Client: The target is a bacterial PIN domain-containing protein: MTGLDTNVLLRYLTQDDPAQFRRAAALIDEVVARGERCAIGVVVCCELVWVLRDKYGADRATVAGVLEAILRTTHFVVEDKDLVRRALEDYRRGPGDFADYLMGWRNRRAGCESTATFDRALKGSDLFVLL

The starting nanobody, numbered sequentially, is: QVQLVESGGGLVQAGGSLRLSCAASGFTFSIYPMWWYRQAPGKEREWVAAIGFIGDRTWYADSVKGRFTISRDNAKNTVYLQMNSLKPEDTAVYYCNVKLLLGERPLTEYWGQGTQVTVSA

Predicted complex (target, then binder):
């Protein structure tokens, strides 16, 4: 199984550098041809969201669509997939950032009753307590 | 079912203009780059232009830079190719293309049936 870093995944998704796109696609095709899958970490999911929003100017609906498509991709193994999906649902419904919702869910899985935050955008989630 | 349907081709004199459209369906249009290619009779299909899924990122083959403009409308699931200052060597069937990489299958390319552009001297 091969892990993908954020830049490899980004070039694969955006196709905006043809040489790097071809190399990423060839790697992924080779991994799948071996009967294996690619690993997508939670750090990569969060970094991808940040790059799409900050560097590409993508809106929340576009980011949510990309994450949904990644979660449905059969040759990807997403770290904590169930929590990534819950964070995606929160991201669609509320004004908070994807990474914050994912952090809240991961803290709850780790045994935290809540996560303390200064970010008022998270006040609508029972994962958080505002300071 | 992924479908790509090109339109807007026709016969035009050199120096003229055409606007091609490609209506897309059966996939999440707003998260994929879109591509235009062309193929003249007896020649290999060649890349013409591409547009990223955030619509301000565009790329062009050298042979069409400054004359062709690619654009997209995500609300209409449509990609466009504005072709100005047309030359006889632009005569070809024009195809739109998408490379789907997310979902149940590895990378799969989809093509429309094409629209004929003919530029007379």
């Amino acid at each position: 199984m091969t892990g993908l870093d954020t830049n490899v995944l980004l070039r694969y998704l955006t196709q905006d550098d043809p040489a790097q796109f071809r190399r990423a696609a060839a790697l992924i095709d080779e991994v799948v041809a071996r009967g294996e899958r690619c690993a997508i970490g939670v750090v990569v999911c969060c970094e991808l969201v940040w790059v799409l929003r900050d560097k590409y100017g993508a809106d929340r609906a576009t980011v949510a669509g990309v994450l949904e498509a990644i979660l449905r991709t059969t040759h990807f193994v997403v770290e904590d997939k169930d929590l990534v999906r819950r964070a995606l649902e929160d991201y669609r419904r509320g004004p908070g950032d994807f990474a914050d919702y994912l952090m809240g869910w991961r803290n709850r899985r780790a045994g935290c009753e809540s996560t303390a935050t200064f970010d008022r955008a998270l006040k609508g989630s029972d994962l958080f307590v505002l300071l | 079912q992924v479908q790509l349907v090109e339109s807007g081709g026709g016969l035009v004199q050199a120096g003229g203009s055409l606007r091609l459209s490609c209506a897309a369906s059966g996939f999440t249009f707003s998260i994929y780059p879109m591509w235009w290619y062309r193929q003249a009779p007896g020649k290999e299909r060649e890349w013409v232009a591409a547009i990223g899924f955030i619509g301000d990122r565009t790329w062009y083959a050298d042979s069409v830079k400054g004359r062709f403009t690619i654009s997209r409308d995500n609300a209409k699931n449509t990609v466009y190719l504005q072709m100005n200052s047309l030359k006889p060597e632009d005569t070809a069937v024009y195809y739109c293309n998408v490379k789907l990489l997310l979902g149940e299958r590895p990378l799969t390319e989809y093509w429309g049936q094409g629209t004929q552009v003919t530029v007379s001297a």

Consultant: Every structure and binding effect here is predicted by computation, not measured.

Client: What happens with S30->R, I31->K and F53->Q together in the binder's CDR1 and CDR2?

Consultant: The predicted effect is strongly negative, and no reliable pose emerges. Originally, S30 grazes target T62, I31 rests on target G65 and V66, and F53 lies against target T14, T62 and V66. Polar replacements probably suit this largely nonpolar patch poorly, though no single mutation can be blamed.

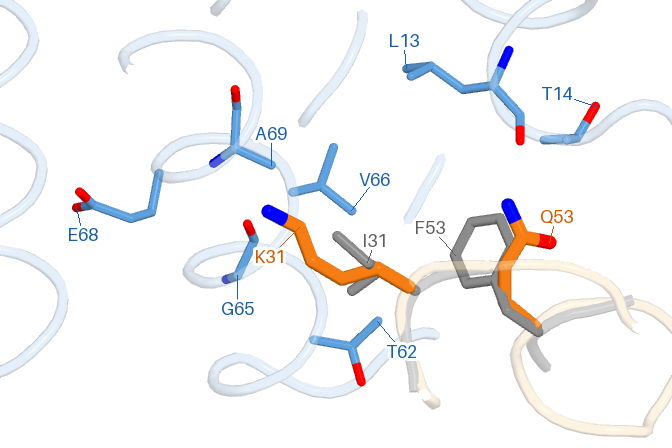
F53->Q and I31->K laid onto the starting pose near target T14, T62 and V66, with old side chains gray, new ones orange and target residues blue. Throughout, dashed lines are the polar contacts of just the one model drawn; the text counts only contacts that most of the models share.

Client: And K99->N, L101->V and L102->R in CDR3?

Consultant: The calculation heavily disfavors this mutant. N99 still hydrogen-bonds to target Q15, but V101 gives up the leucine's contacts with target L13, Q15 and F21, keeping Y12 and adding T73. R102 loses target L13, A69 and F76 altogether. Lost hydrophobic packing is a plausible cause.

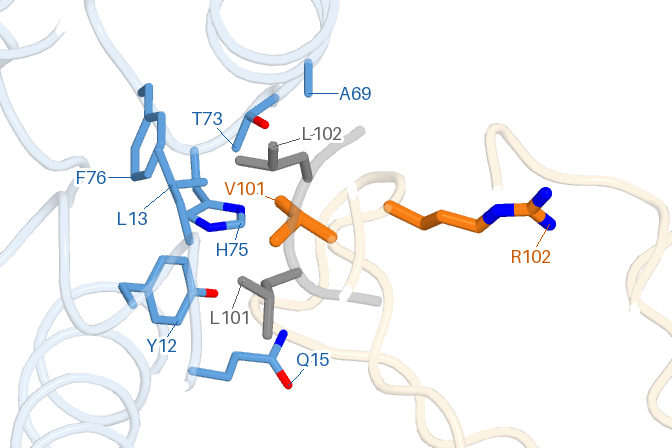
L101->V and L102->R near target Y12, L13, A69 and F76.

Client: What about I31->L, F53->W and E104->P?

Consultant: They are predicted to destabilize the complex severely, leaving no dependable pose. Tryptophan may crowd the site around target T14 and V66, while proline lacks a backbone NH and could disrupt E104's backbone hydrogen bond to target T74. Their individual effects cannot be separated.

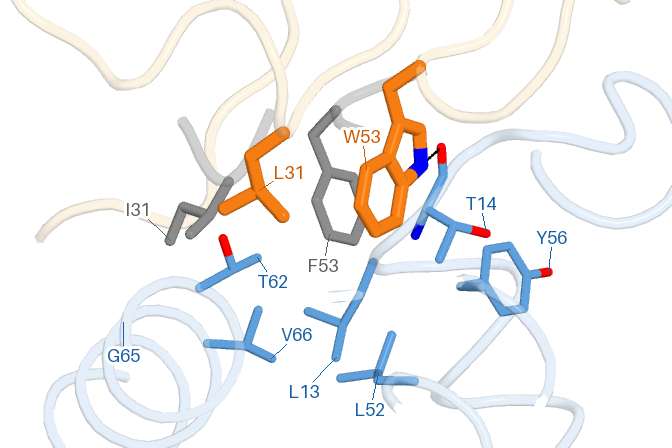
F53->W and I31->L near target T14, T62, G65 and V66.

Client: How does L107->I in CDR3 fare?

Consultant: Its predicted effect is negative. The side chain trades target F21 for Y12, and binder L101 loses target L13. Branching close to the backbone may shift the loop unfavorably.

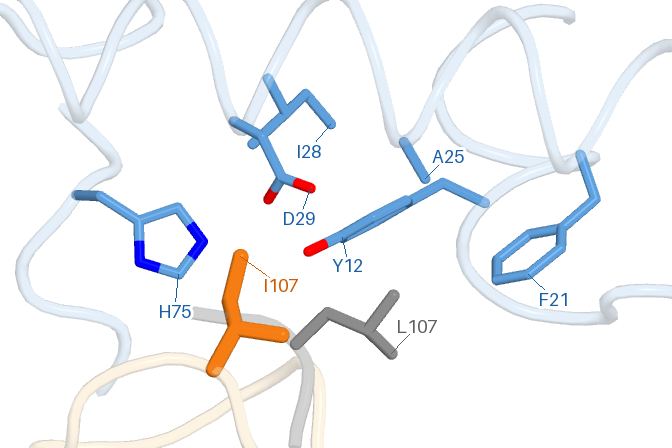
L107->I near target Y12 and F21.

Client: And F53->L alone?

Consultant: It is strongly disfavored by the calculation. Leucine keeps target T14 but loses T62 and V66. Being hydrophobic is apparently insufficient here without the ring's reach and flat face.

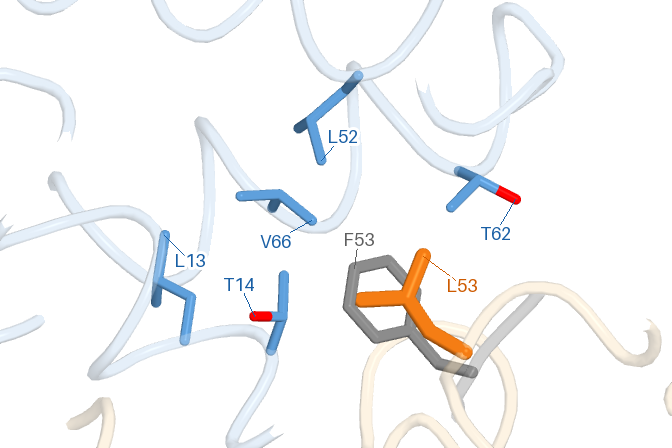
F53->L near target T14, T62 and V66.

Client: What do G52->S and D56->N in CDR2 do alongside R105->G in CDR3?

Consultant: The combination is predicted to destabilize the complex. S52, like the glycine, makes no lasting contact, and binder N56 and R57 gain hydrogen bonds to target Y56. However, G105 loses a glancing contact with target H75, and other CDR3 residues lose links to target L13, F21 and T74. Those losses may outweigh the gains, so the starting design remains the baseline.

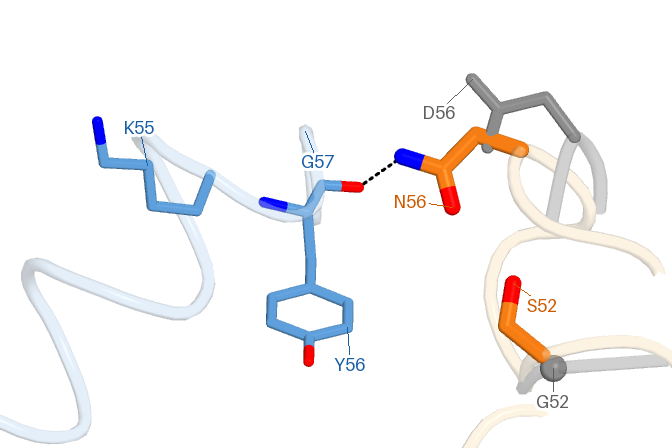
D56->N and G52->S near target K55, Y56 and G57.

Client: Suppose D56->N comes with K99->R and R105->K?

Consultant: The calculation favors this mutant, which becomes the baseline. R99 keeps the lysine's backbone hydrogen bond to target Q15 and its packing on Q15 and F21. N56 makes no stable contact, and K105 only brushes target H75, as before. Binder L107 gains target Y12, while binder W35 loses its hydrogen bond to Q15 and L101 loses F21. These contacts do not explain the gain or single out a mutation.

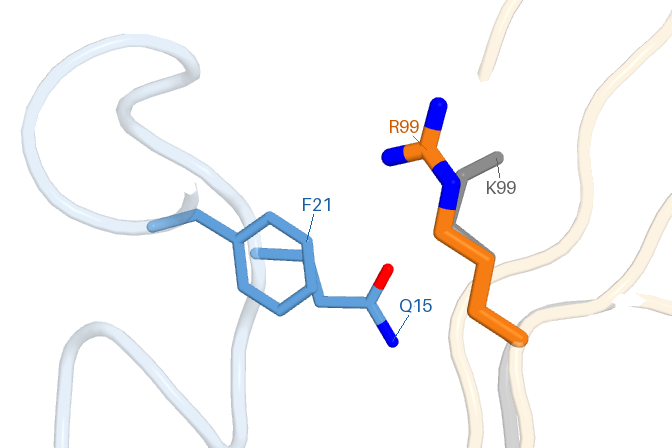
K99->R beside target Q15 and F21.

Client: How about F53->R, G103->L and L107->N?

Consultant: The predicted effect is large and negative, with no trustworthy pose. In the baseline, G103's backbone bonds to target T73 and T74, and L107 lies against target Y12 and F21. Putting a charge in F53's largely nonpolar site could be costly, but any of the three may contribute.

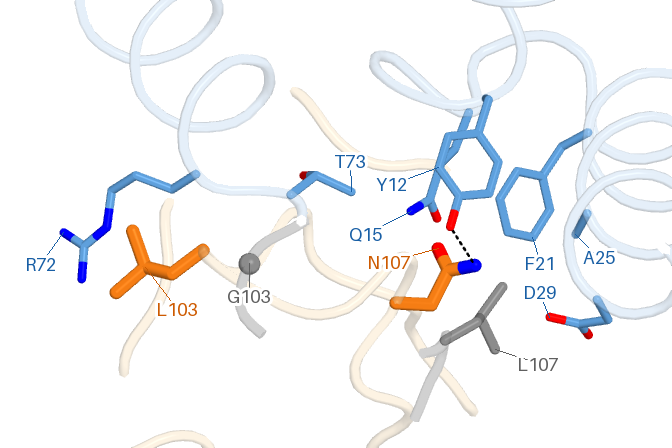
L107->N and G103->L near target Y12, F21 and T73.

Client: What does L100->V in CDR3 do?

Consultant: It is predicted to stabilize the complex and is carried forward. Neither side chain holds a contact with the target, so the effect is probably indirect, through loop shape. Binder P106 now meets target V32, and L107 adds packing on target Q15 and a backbone hydrogen bond to Y12. Some packing by binder F53, R57 and L101 is lost.

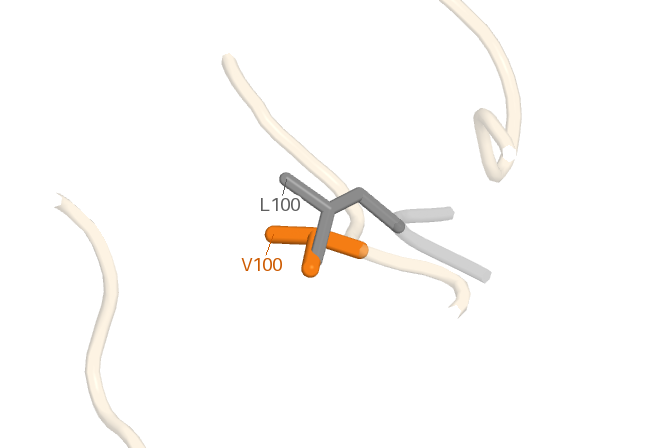
L100->V, with no target residue close enough to be drawn.

Client: And I54->V in CDR2?

Consultant: The predicted effect is positive, making this the new baseline. Valine keeps target A58 and adds G57, while binder F53 also reaches A58. The smaller side chain may let CDR2 settle closer to this target loop.

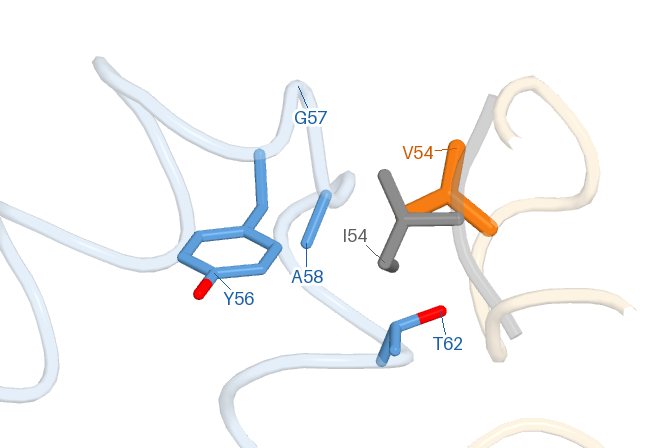
I54->V beside target Y56, G57 and A58.

Client: What happens with L101->H?

Consultant: The calculation disfavors it. Leucine by now touches the target only lightly, whereas histidine packs and hydrogen-bonds with target Y12, L13 and Q15. Yet binder I31, P33 and F53 lose target T62, T14 and A58, respectively. The local gain may pull CDR1 and CDR2 out of place, and burying a polar ring can carry its own cost.

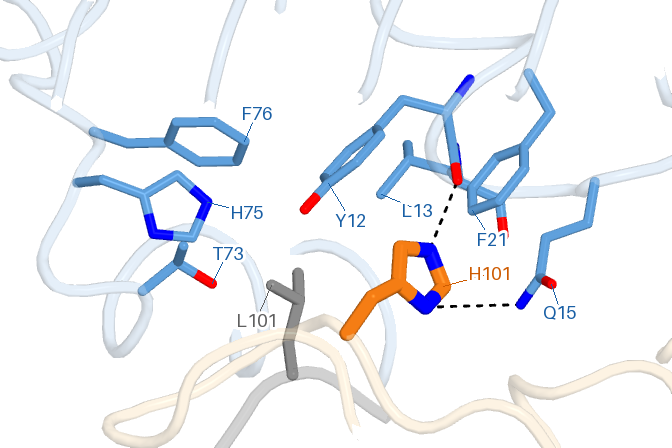
L101->H near target Y12, L13 and Q15.

Client: And E104->D?

Consultant: The predicted effect is neutral, so the baseline stands. Glutamate only skims target T74 and H75, and aspartate skims T74. Shortening such a peripheral side chain seems to matter little.

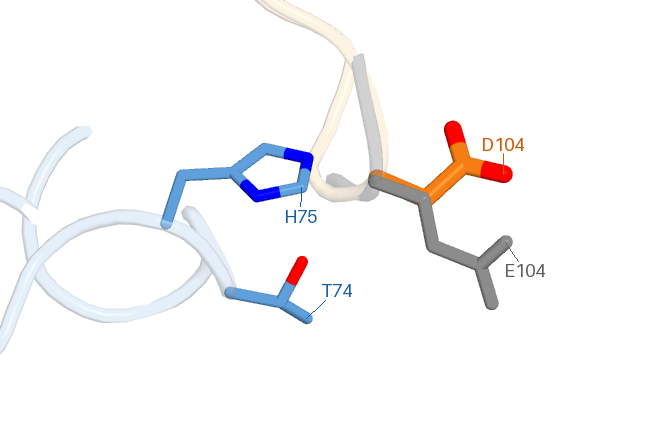
E104->D beside target T74 and H75.

Client: What about L107->G?

Consultant: Predicted stability is about the same, and the mutation is not kept. The leucine's packing on target Y12, Q15 and F21 disappears, along with its backbone hydrogen bond and a few contacts elsewhere. Binder L101 takes up those same three residues, which probably compensates. So the earlier isoleucine result may reflect awkward shape more than a need for leucine.

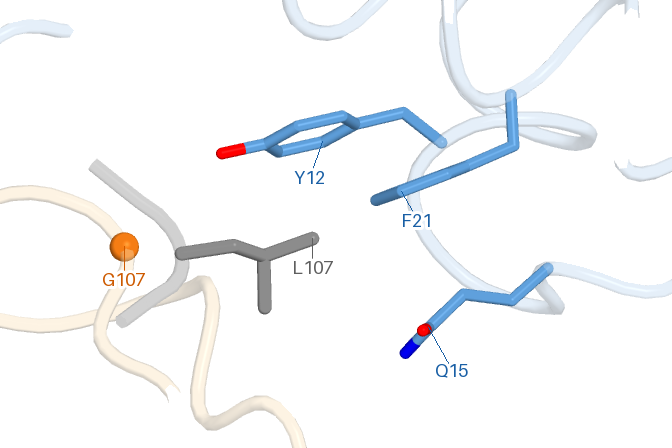
L107->G near target Y12, Q15 and F21.

Client: How does G103->N fare?

Consultant: The calculation shows no real preference, and glycine stays. Both residues hydrogen-bond to target T74 through the backbone, which presumably explains why the added side chain makes little difference.

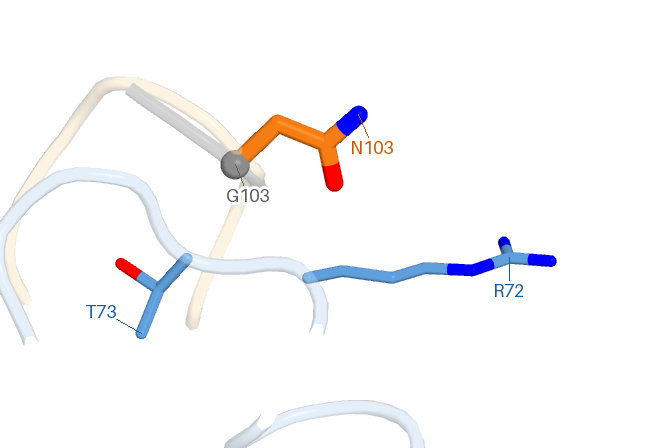
G103->N near target R72 and T73.

Client: And F53->Y?

Consultant: It is predicted to destabilize the complex greatly. Phenylalanine in the baseline contacts target T14, L52, Y56, A58 and T62, while tyrosine keeps only T14 and T62. The site probably has neither room nor a suitable partner for the hydroxyl.

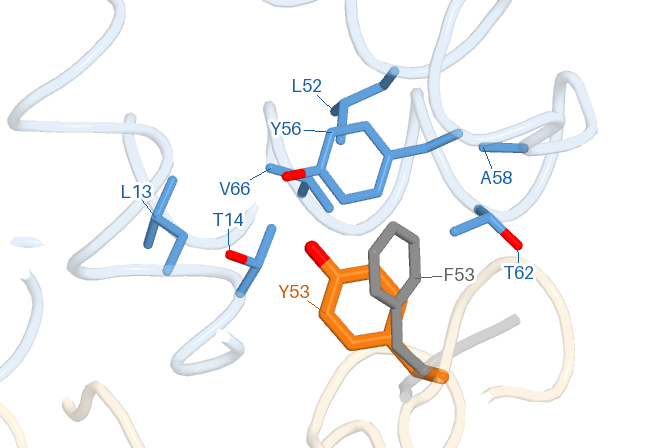
F53->Y among target T14, L52, Y56, A58 and T62.

Client: Which design is best overall?

Consultant: The one carrying I54->V, D56->N, K99->R, L100->V and R105->K. It is strongly favored over the start by the calculation, and its interface is confidently predicted: QVQLVESGGGLVQAGGSLRLSCAASGFTFSIYPMWWYRQAPGKEREWVAAIGFVGNRTWYADSVKGRFTISRDNAKNTVYLQMNSLKPEDTAVYYCNVRVLLGEKPLTEYWGQGTQVTVSA

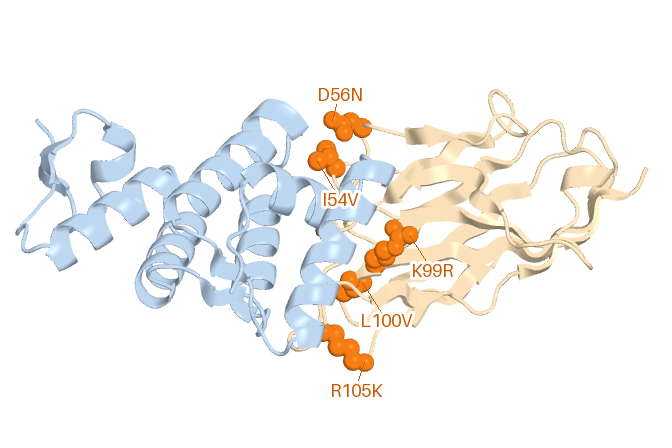
The whole final complex, with the target pale blue, the binder pale orange and side chains that differ from the start as orange spheres.

Client: What does this target want from a binder?

Consultant: Above all, the predictions favor phenylalanine at binder position 53, against target T14, L52, Y56, A58 and T62, with a compact valine beside it at 54. Binder I31 covers target T62, G65 and V66, P33 and W35 meet target Q15, and binder R57 forms a salt bridge with target D16, though none of these four is varied alone.

In CDR3, they favor valine at 100, apparently for loop shape, and a design with R99 against target Q15 and F21. Position 103 supplies backbone bonds to target T74, P106 meets target V32 and H75, and leucine at 107 or 101 covers target Y12, Q15 and F21. Conservative change at 104 is tolerated, as is asparagine at 103.

They argue against replacing binder F53, even with leucine or tyrosine, and against isoleucine at 107 or histidine at 101. Extra hydrogen bonds appear to be a poor trade when packing elsewhere is lost.